# Side-chain requirements of a nanobody designed against an Actinomadura cyclic nucleotide-binding protein

The starting design is a 112-residue nanobody (VHH) that rests against strands and adjoining loops of its target, a cyclic nucleotide-binding domain-containing protein from Actinomadura.

Target sequence: MAEPHRAALAATADAVAAPAGHRFFEEGDPAQRFWLLRSGKVALDLQVPGRGAVVVETLPASSMLGWSWLFPPHRWRFGAVAAAPVTAFRFDGRRVRELCAADLRLGYDLLLRFGAVMLDRLMATRVRMLDLYAHPEELR

Starting binder sequence: EVQLVESGGGLVQAGGSLRLSCVASGIIVSKRILAWYRQPPGNERDWVATIIANADYVADSVKGRFTVSRDNAKNTLYLQMNSLEPEDTATYYCWDDKSDIWGQGTLVTVSS

A model of the two together, with the target as the first chain:
Amino acid sequence: MAEPHRAALAATADAVAAPAGHRFFEEGDPAQRFWLLRSGKVALDLQVPGRGAVVVETLPASSMLGWSWLFPPHRWRFGAVAAAPVTAFRFDGRRVRELCAADLRLGYDLLLRFGAVMLDRLMATRVRMLDLYAHPEELR
Amino acid sequence: EVQLVESGGGLVQAGGSLRLSCVASGIIVSKRILAWYRQPPGNERDWVATIIANADYVADSVKGRFTVSRDNAKNTLYLQMNSLEPEDTATYYCWDDKSDIWGQGTLVTVSS
Repeated sequence: MAEPHRAALAATADAVAAPAGHRFFEEGDPAQRFWLLRSGKVALDLQVPGRGAVVVETLPASSMLGWSWLFPPHRWRFGAVAAAPVTAFRFDGRRVRELCAADLRLGYDLLLRFGAVMLDRLMATRVRMLDLYAHPEELR
Repeated sequence: EVQLVESGGGLVQAGGSLRLSCVASGIIVSKRILAWYRQPPGNERDWVATIIANADYVADSVKGRFTVSRDNAKNTLYLQMNSLEPEDTATYYCWDDKSDIWGQGTLVTVSS
């Protein structure tokens, strides 16, 4: 990423710290921020009818927390809570979207970065789906 | 009113084990995010472990040695501490995130 692009992104961010148990957002909340985790862990959770809250994924340090800010309708699809004390850079997603609209090279670079992460996560789960499609009678 | 009462601390030799309890009232333990912290003598409180729904997390310094769990029937949070080292000497506190209430603490001393 070009140096002017990094500087523009840095201007939308501030350093934050959160204790264990801090709720970053709830499922369904307006998604207008994202975080780059520096230290700690974040649990992604869902409310499952009849079961209550269930942790579906844990994000380690260096992970990007939050994707829904980029895509309509800009609402979180998971809740997020600090599983350990967390330090992170917090970005103003609305301002980042505005930067991308004003500089399409920045927008393209960011979408490639987010796309690569999303592809990696999709690839991790795809084996299960391929098994289901290939052998429906062998559903597990 | 939320109350958390820790117990189970004491003196133990290095390599030993201890189980701490945190009995809660005013909350339902199975529905809360709860954590263990410890404060070594003369130092700040350090995070030890968190339990969230179906998941639990421990600090790297105690990974493989400490386990957090709960007993819903007794409304109690536990910290199982194995392979204790002198560096684990501290007052241990339980904490409820929603109420921001701490217990009174229970002292654990690990001798060489």

Residues are numbered sequentially along each chain, without an antibody numbering scheme. All structures and effects described here are predictions, and none has been tested in the laboratory.

The binder's CDR2 covers a surface rich in valine and alanine. Its I52 lies against target V55, V81 and A83, its A53 meets the target's own A53, and its A55 touches target V55. Binder N54 contacts target V54 and V55 and hydrogen-bonds to the V55 backbone, while binder T50 bonds to the backbone of target A83. Binder Y57 rests against target T58 and A83, with a hydrogen bond to T58.

Elsewhere, I33 in CDR1 touches target V81, framework W47 covers target A84 and P85, and framework K63 lies near the similarly charged target K41. In CDR3, W95 meets target A20 and G21, and D97 also touches G21.

## Trial 1: D97N

With D97N, the modelled interaction gets stronger, and this variant becomes the current lead. Asparagine touches target G21 just as aspartate does, so the gain may come from removing a charge that is costly to shield from water. Binder K63 also ceases to lie near target K41, which could ease repulsion.

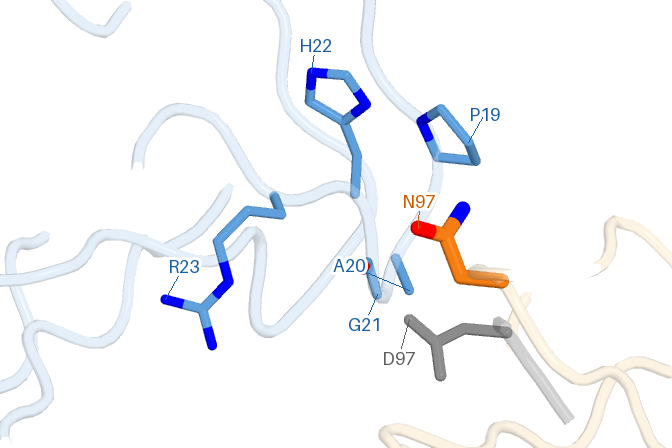
D97N, with the old side chain in gray, the new one in orange and target P19 to R23 in blue. The close-ups each come from a single predicted structure, whose polar contacts are dashed; the description keeps to bonds found in a majority of the models.

## Trial 2: N54Y

Computed binding goes down with N54Y, and the mutation is dropped. Although binder N54 touches the target in the starting model, neither it nor tyrosine holds a consistent contact in this comparison. The contacts therefore leave the loss unexplained.

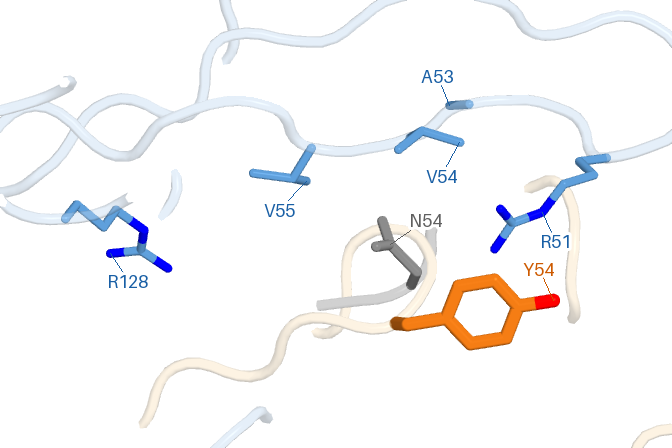
N54Y, shown with target R51, A53, V54, V55 and R128.

## Trial 3: N97L

N97L makes the modelled interaction much weaker, so the current lead keeps asparagine. That residue sits against target G21, whereas the leucine variant cannot be placed reliably on the target. A bulkier, branched hydrocarbon may fit poorly so close to the backbone of the target loop.

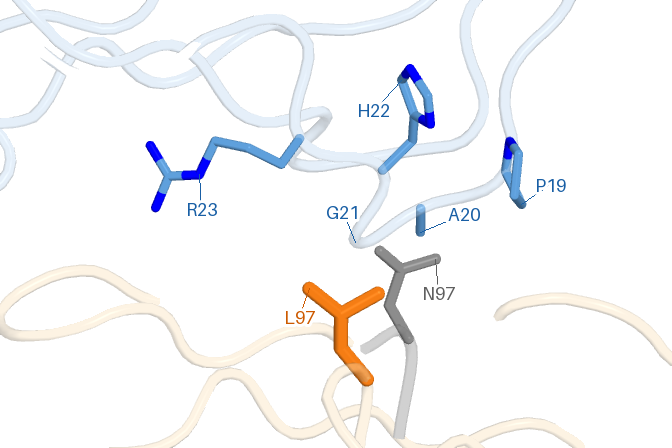
N97L beside target P19 to R23.

## Trial 4: Y57H

Y57H sends computed binding sharply down and is set aside. Tyrosine contacts target T58 and A83 and hydrogen-bonds to T58, but histidine yields no dependable complex. Though aromatic and able to form hydrogen bonds, it may be too short to fill both roles.

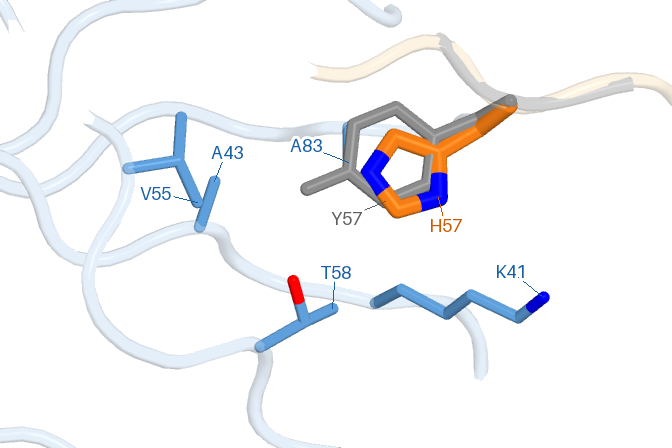
Y57H with target K41, A43, V55, T58 and A83.

## Trial 5: Y57S

The modelled interaction gets far weaker with Y57S, and tyrosine stays. The binder's placement becomes uncertain. Serine retains a hydroxyl, but presumably needs the missing ring to carry it to target T58 and to cover target A83.

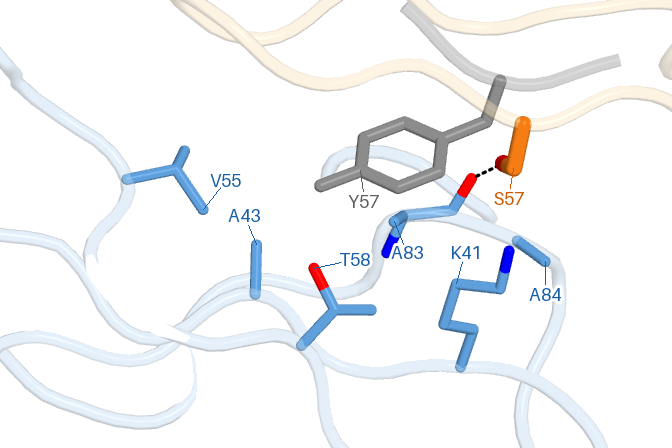
Y57S, with target residues including T58, A83 and A84.

## Trial 6: A55I

A55I leaves computed binding about level, and the current lead retains alanine. Both side chains touch target V55. There appears to be room for isoleucine, but its extra carbons find no additional partner.

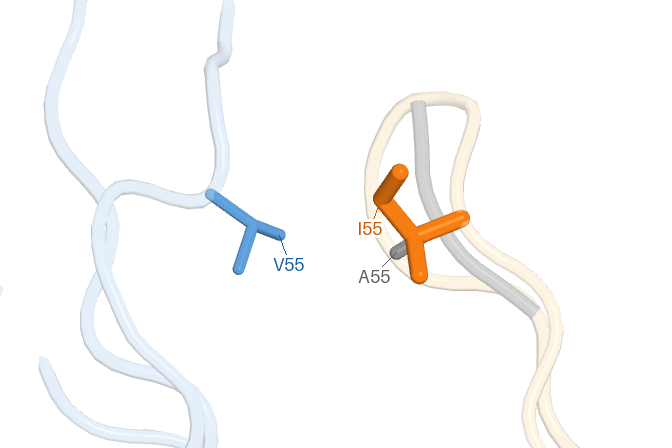
A55I beside target V55.

## Trial 7: Y57L

With Y57L, computed binding falls steeply, and the current lead stands. No well-defined arrangement replaces the tyrosine's contacts with target T58 and A83. Hydrophobicity alone seems insufficient, since leucine offers neither a flat ring nor a hydrogen-bonding group.

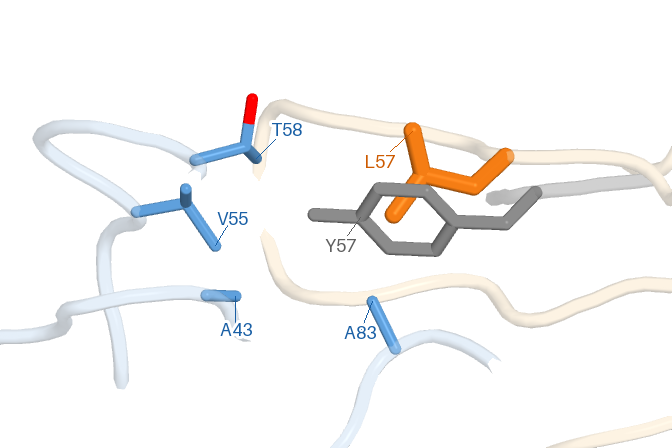
Y57L with target A43, V55, T58 and A83.

## Trial 8: W95I

W95I strengthens the modelled interaction, making W95I/D97N the current lead. Tryptophan touches target A20 in the preceding lead, while isoleucine has no persistent target contact. Direct contacts thus do not explain the gain. One possibility is that a smaller side chain lets neighbouring binder residues settle more comfortably against the loop.

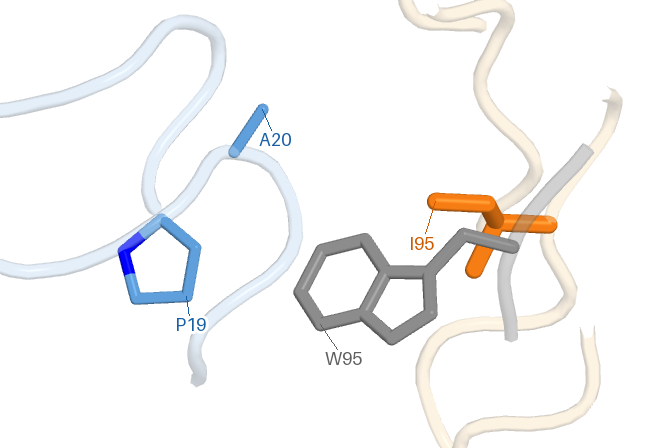
W95I near target P19 and A20.

## Trial 9: Y57D

Y57D greatly weakens the modelled interaction and is not carried forward. As with histidine, serine and leucine, the model gives no trustworthy complex. Aspartate removes the ring that covers target T58 and A83, and would probably bring a charge against a mostly nonpolar patch.

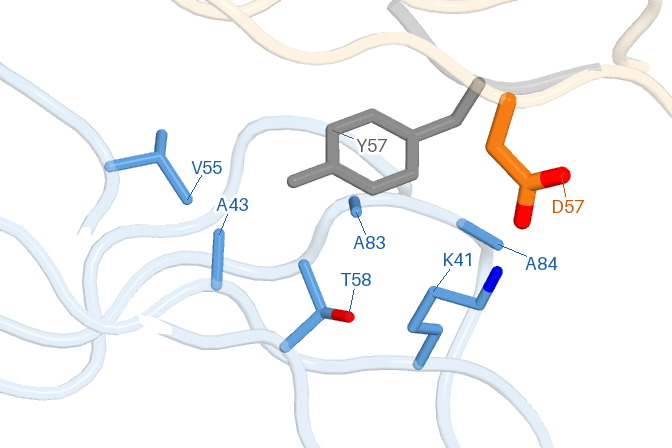
Y57D, with target residues including K41, T58 and A83.

## Trial 10: I52A

Computed binding goes down with I52A, so isoleucine is retained. It spans target V55, V81 and A83, whereas alanine only grazes V55, and the contact between binder A53 and target A53 also disappears. New contacts from binder K31 to target G52 and from binder T50 to target A83 apparently cannot make up for the lost hydrophobic packing.

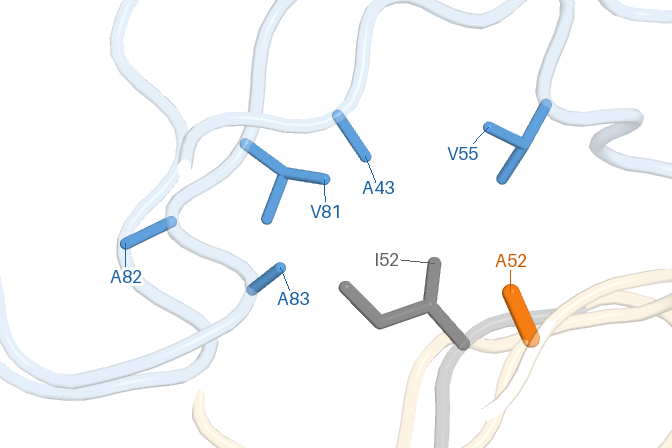
I52A with target A43, V55 and V81 to A83.

## Trial 11: A55W

A55W gives a weaker modelled interaction and is discarded. Tryptophan still touches target V55, but binder A53 leaves target A53, and binder N54 loses both its contact with target V54 and its hydrogen bond to the V55 backbone. Since isoleucine is tolerated here, the indole probably exceeds the available space and displaces its CDR2 neighbours.

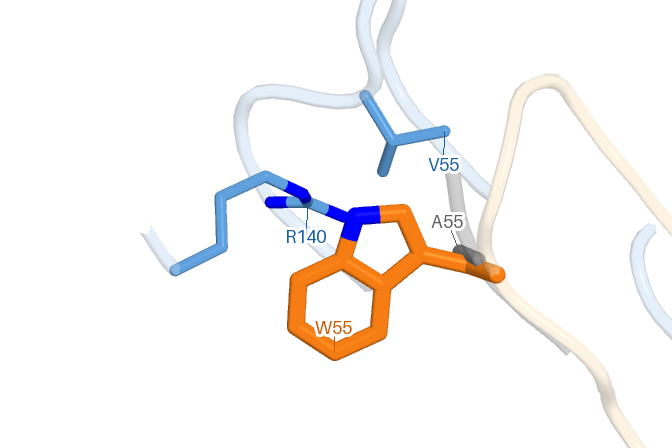
A55W with target V55 and R140.

## Trial 12: T50N

T50N lowers computed binding, leaving the current lead in place. Asparagine preserves the hydrogen bond to the backbone of target A83, and binder A53 even gains a contact with target V54. These contacts do not account for the decline, though threonine's compact shape may suit the space better.

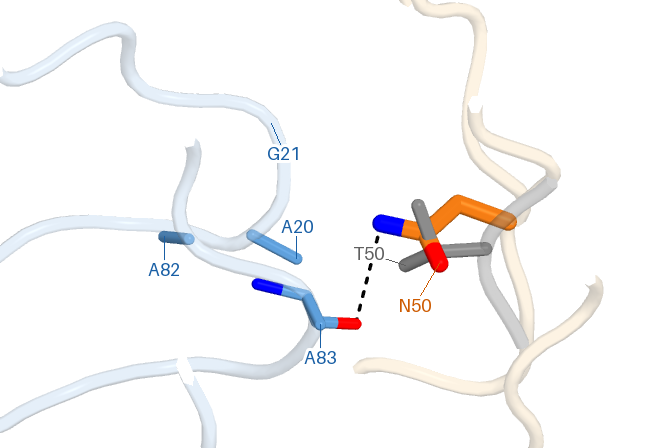
T50N with target A20, G21, A82 and A83.

## Trial 13: N54D

The modelled interaction is essentially unchanged by N54D, and asparagine stays. In the current lead it touches target V54 and V55 and bonds to the V55 backbone, while aspartate makes no lasting contact. Losing these interactions at no evident cost suggests that they contribute little.

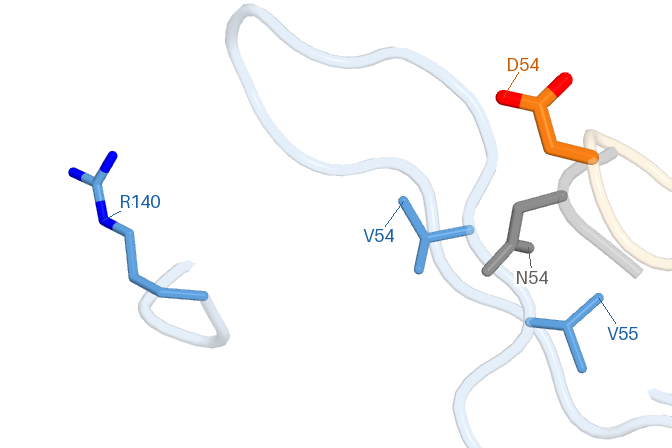
N54D with target V54, V55 and R140.

## Trial 14: T50F

T50F causes a large drop in computed binding and is rejected. The variant has no reliable position on the target. Phenylalanine cannot reproduce threonine's hydrogen bond to the backbone of target A83, and its ring may crowd the interface. Both ideas fit the milder loss with asparagine, which is smaller and keeps the bond.

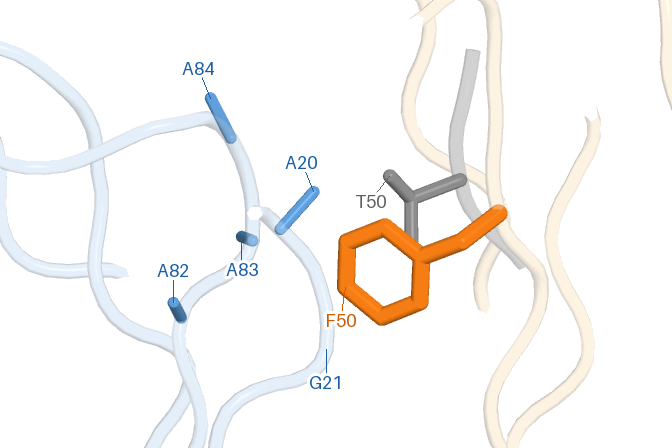
T50F with target A20, G21 and A82 to A84.

## Trial 15: N97A

Computed binding goes up with N97A, which joins W95I in the current lead. Alanine keeps the contact with target G21 but gives up a hydrogen bond that asparagine makes to the backbone of target A20 in the preceding lead. That bond may not repay the cost of taking an amide out of water. Alongside aspartate and leucine, the result suggests a preference for small, uncharged side chains.

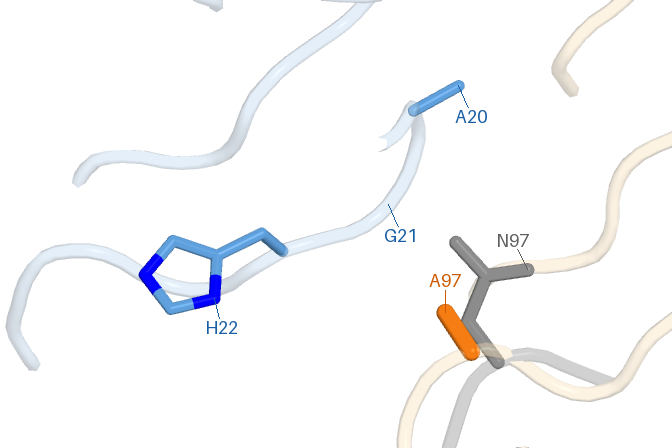
N97A beside target A20, G21 and H22.

## Trial 16: I52N

With I52N, the modelled interaction gets much weaker, and the current lead is kept. Asparagine touches target V55 but loses V81 and A83. Binder A53 also parts from target A53, although binder N54 gains a contact with target V55. The penalty exceeds that for alanine, plausibly because a polar amide among hydrophobic residues adds a desolvation cost to the lost packing.

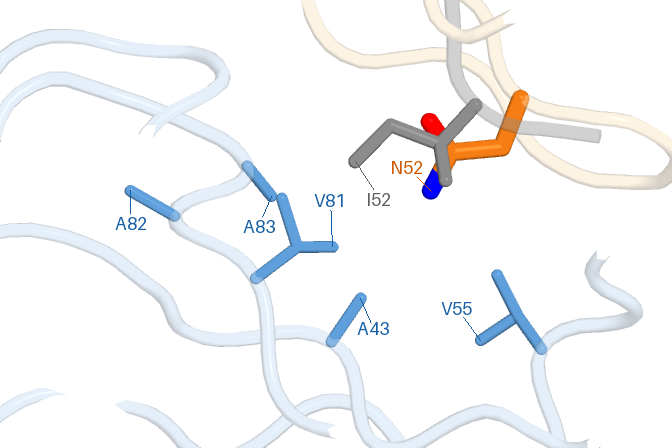
I52N with target A43, V55 and V81 to A83.

## The best design and what the target favors

The best design overall is W95I/D97A, with position 97 reached by way of asparagine. Its computed binding is far stronger than that of the start, and its interface is predicted with moderate confidence.

Final binder sequence: EVQLVESGGGLVQAGGSLRLSCVASGIIVSKRILAWYRQPPGNERDWVATIIANADYVADSVKGRFTVSRDNAKNTLYLQMNSLEPEDTATYYCIDAKSDIWGQGTLVTVSS

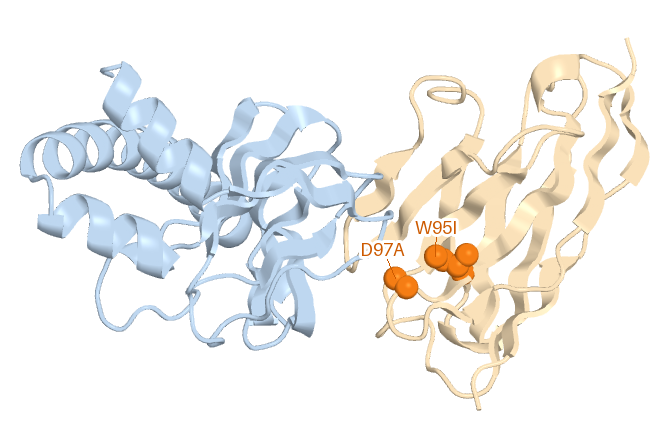
The final complex, with the target in pale blue, the binder in pale orange and the W95I/D97A side chains as orange spheres.

Compared with the start, target A20 gains two framework partners: binder Y37 lies against it and hydrogen-bonds to its backbone, and binder W47 reaches it while still covering target A84 and P85. Neither residue is varied in the trials, nor is binder I33, so their contributions remain uncertain.

The predictions favor an interface carried by three CDR2 positions. Binder position 57 does best with tyrosine, which combines ring packing with a hydrogen bond to target T58. Position 52 calls for a hydrophobic side chain, such as isoleucine, large enough to span target V55, V81 and A83. Position 50 suits a compact residue, here threonine, that bonds to the backbone of target A83.

Near the target's A20 and G21 loop, the predictions favor less bulk and no charge, with isoleucine over tryptophan at binder position 95 and alanine at 97. Binder positions 54 and 55 are more permissive, accepting aspartate and isoleucine respectively. The changes predicted to hurt are large aromatics at 50, 54 or 55, asparagine at 50, leucine at 97, a small or polar residue at 52, and every tested replacement of Y57.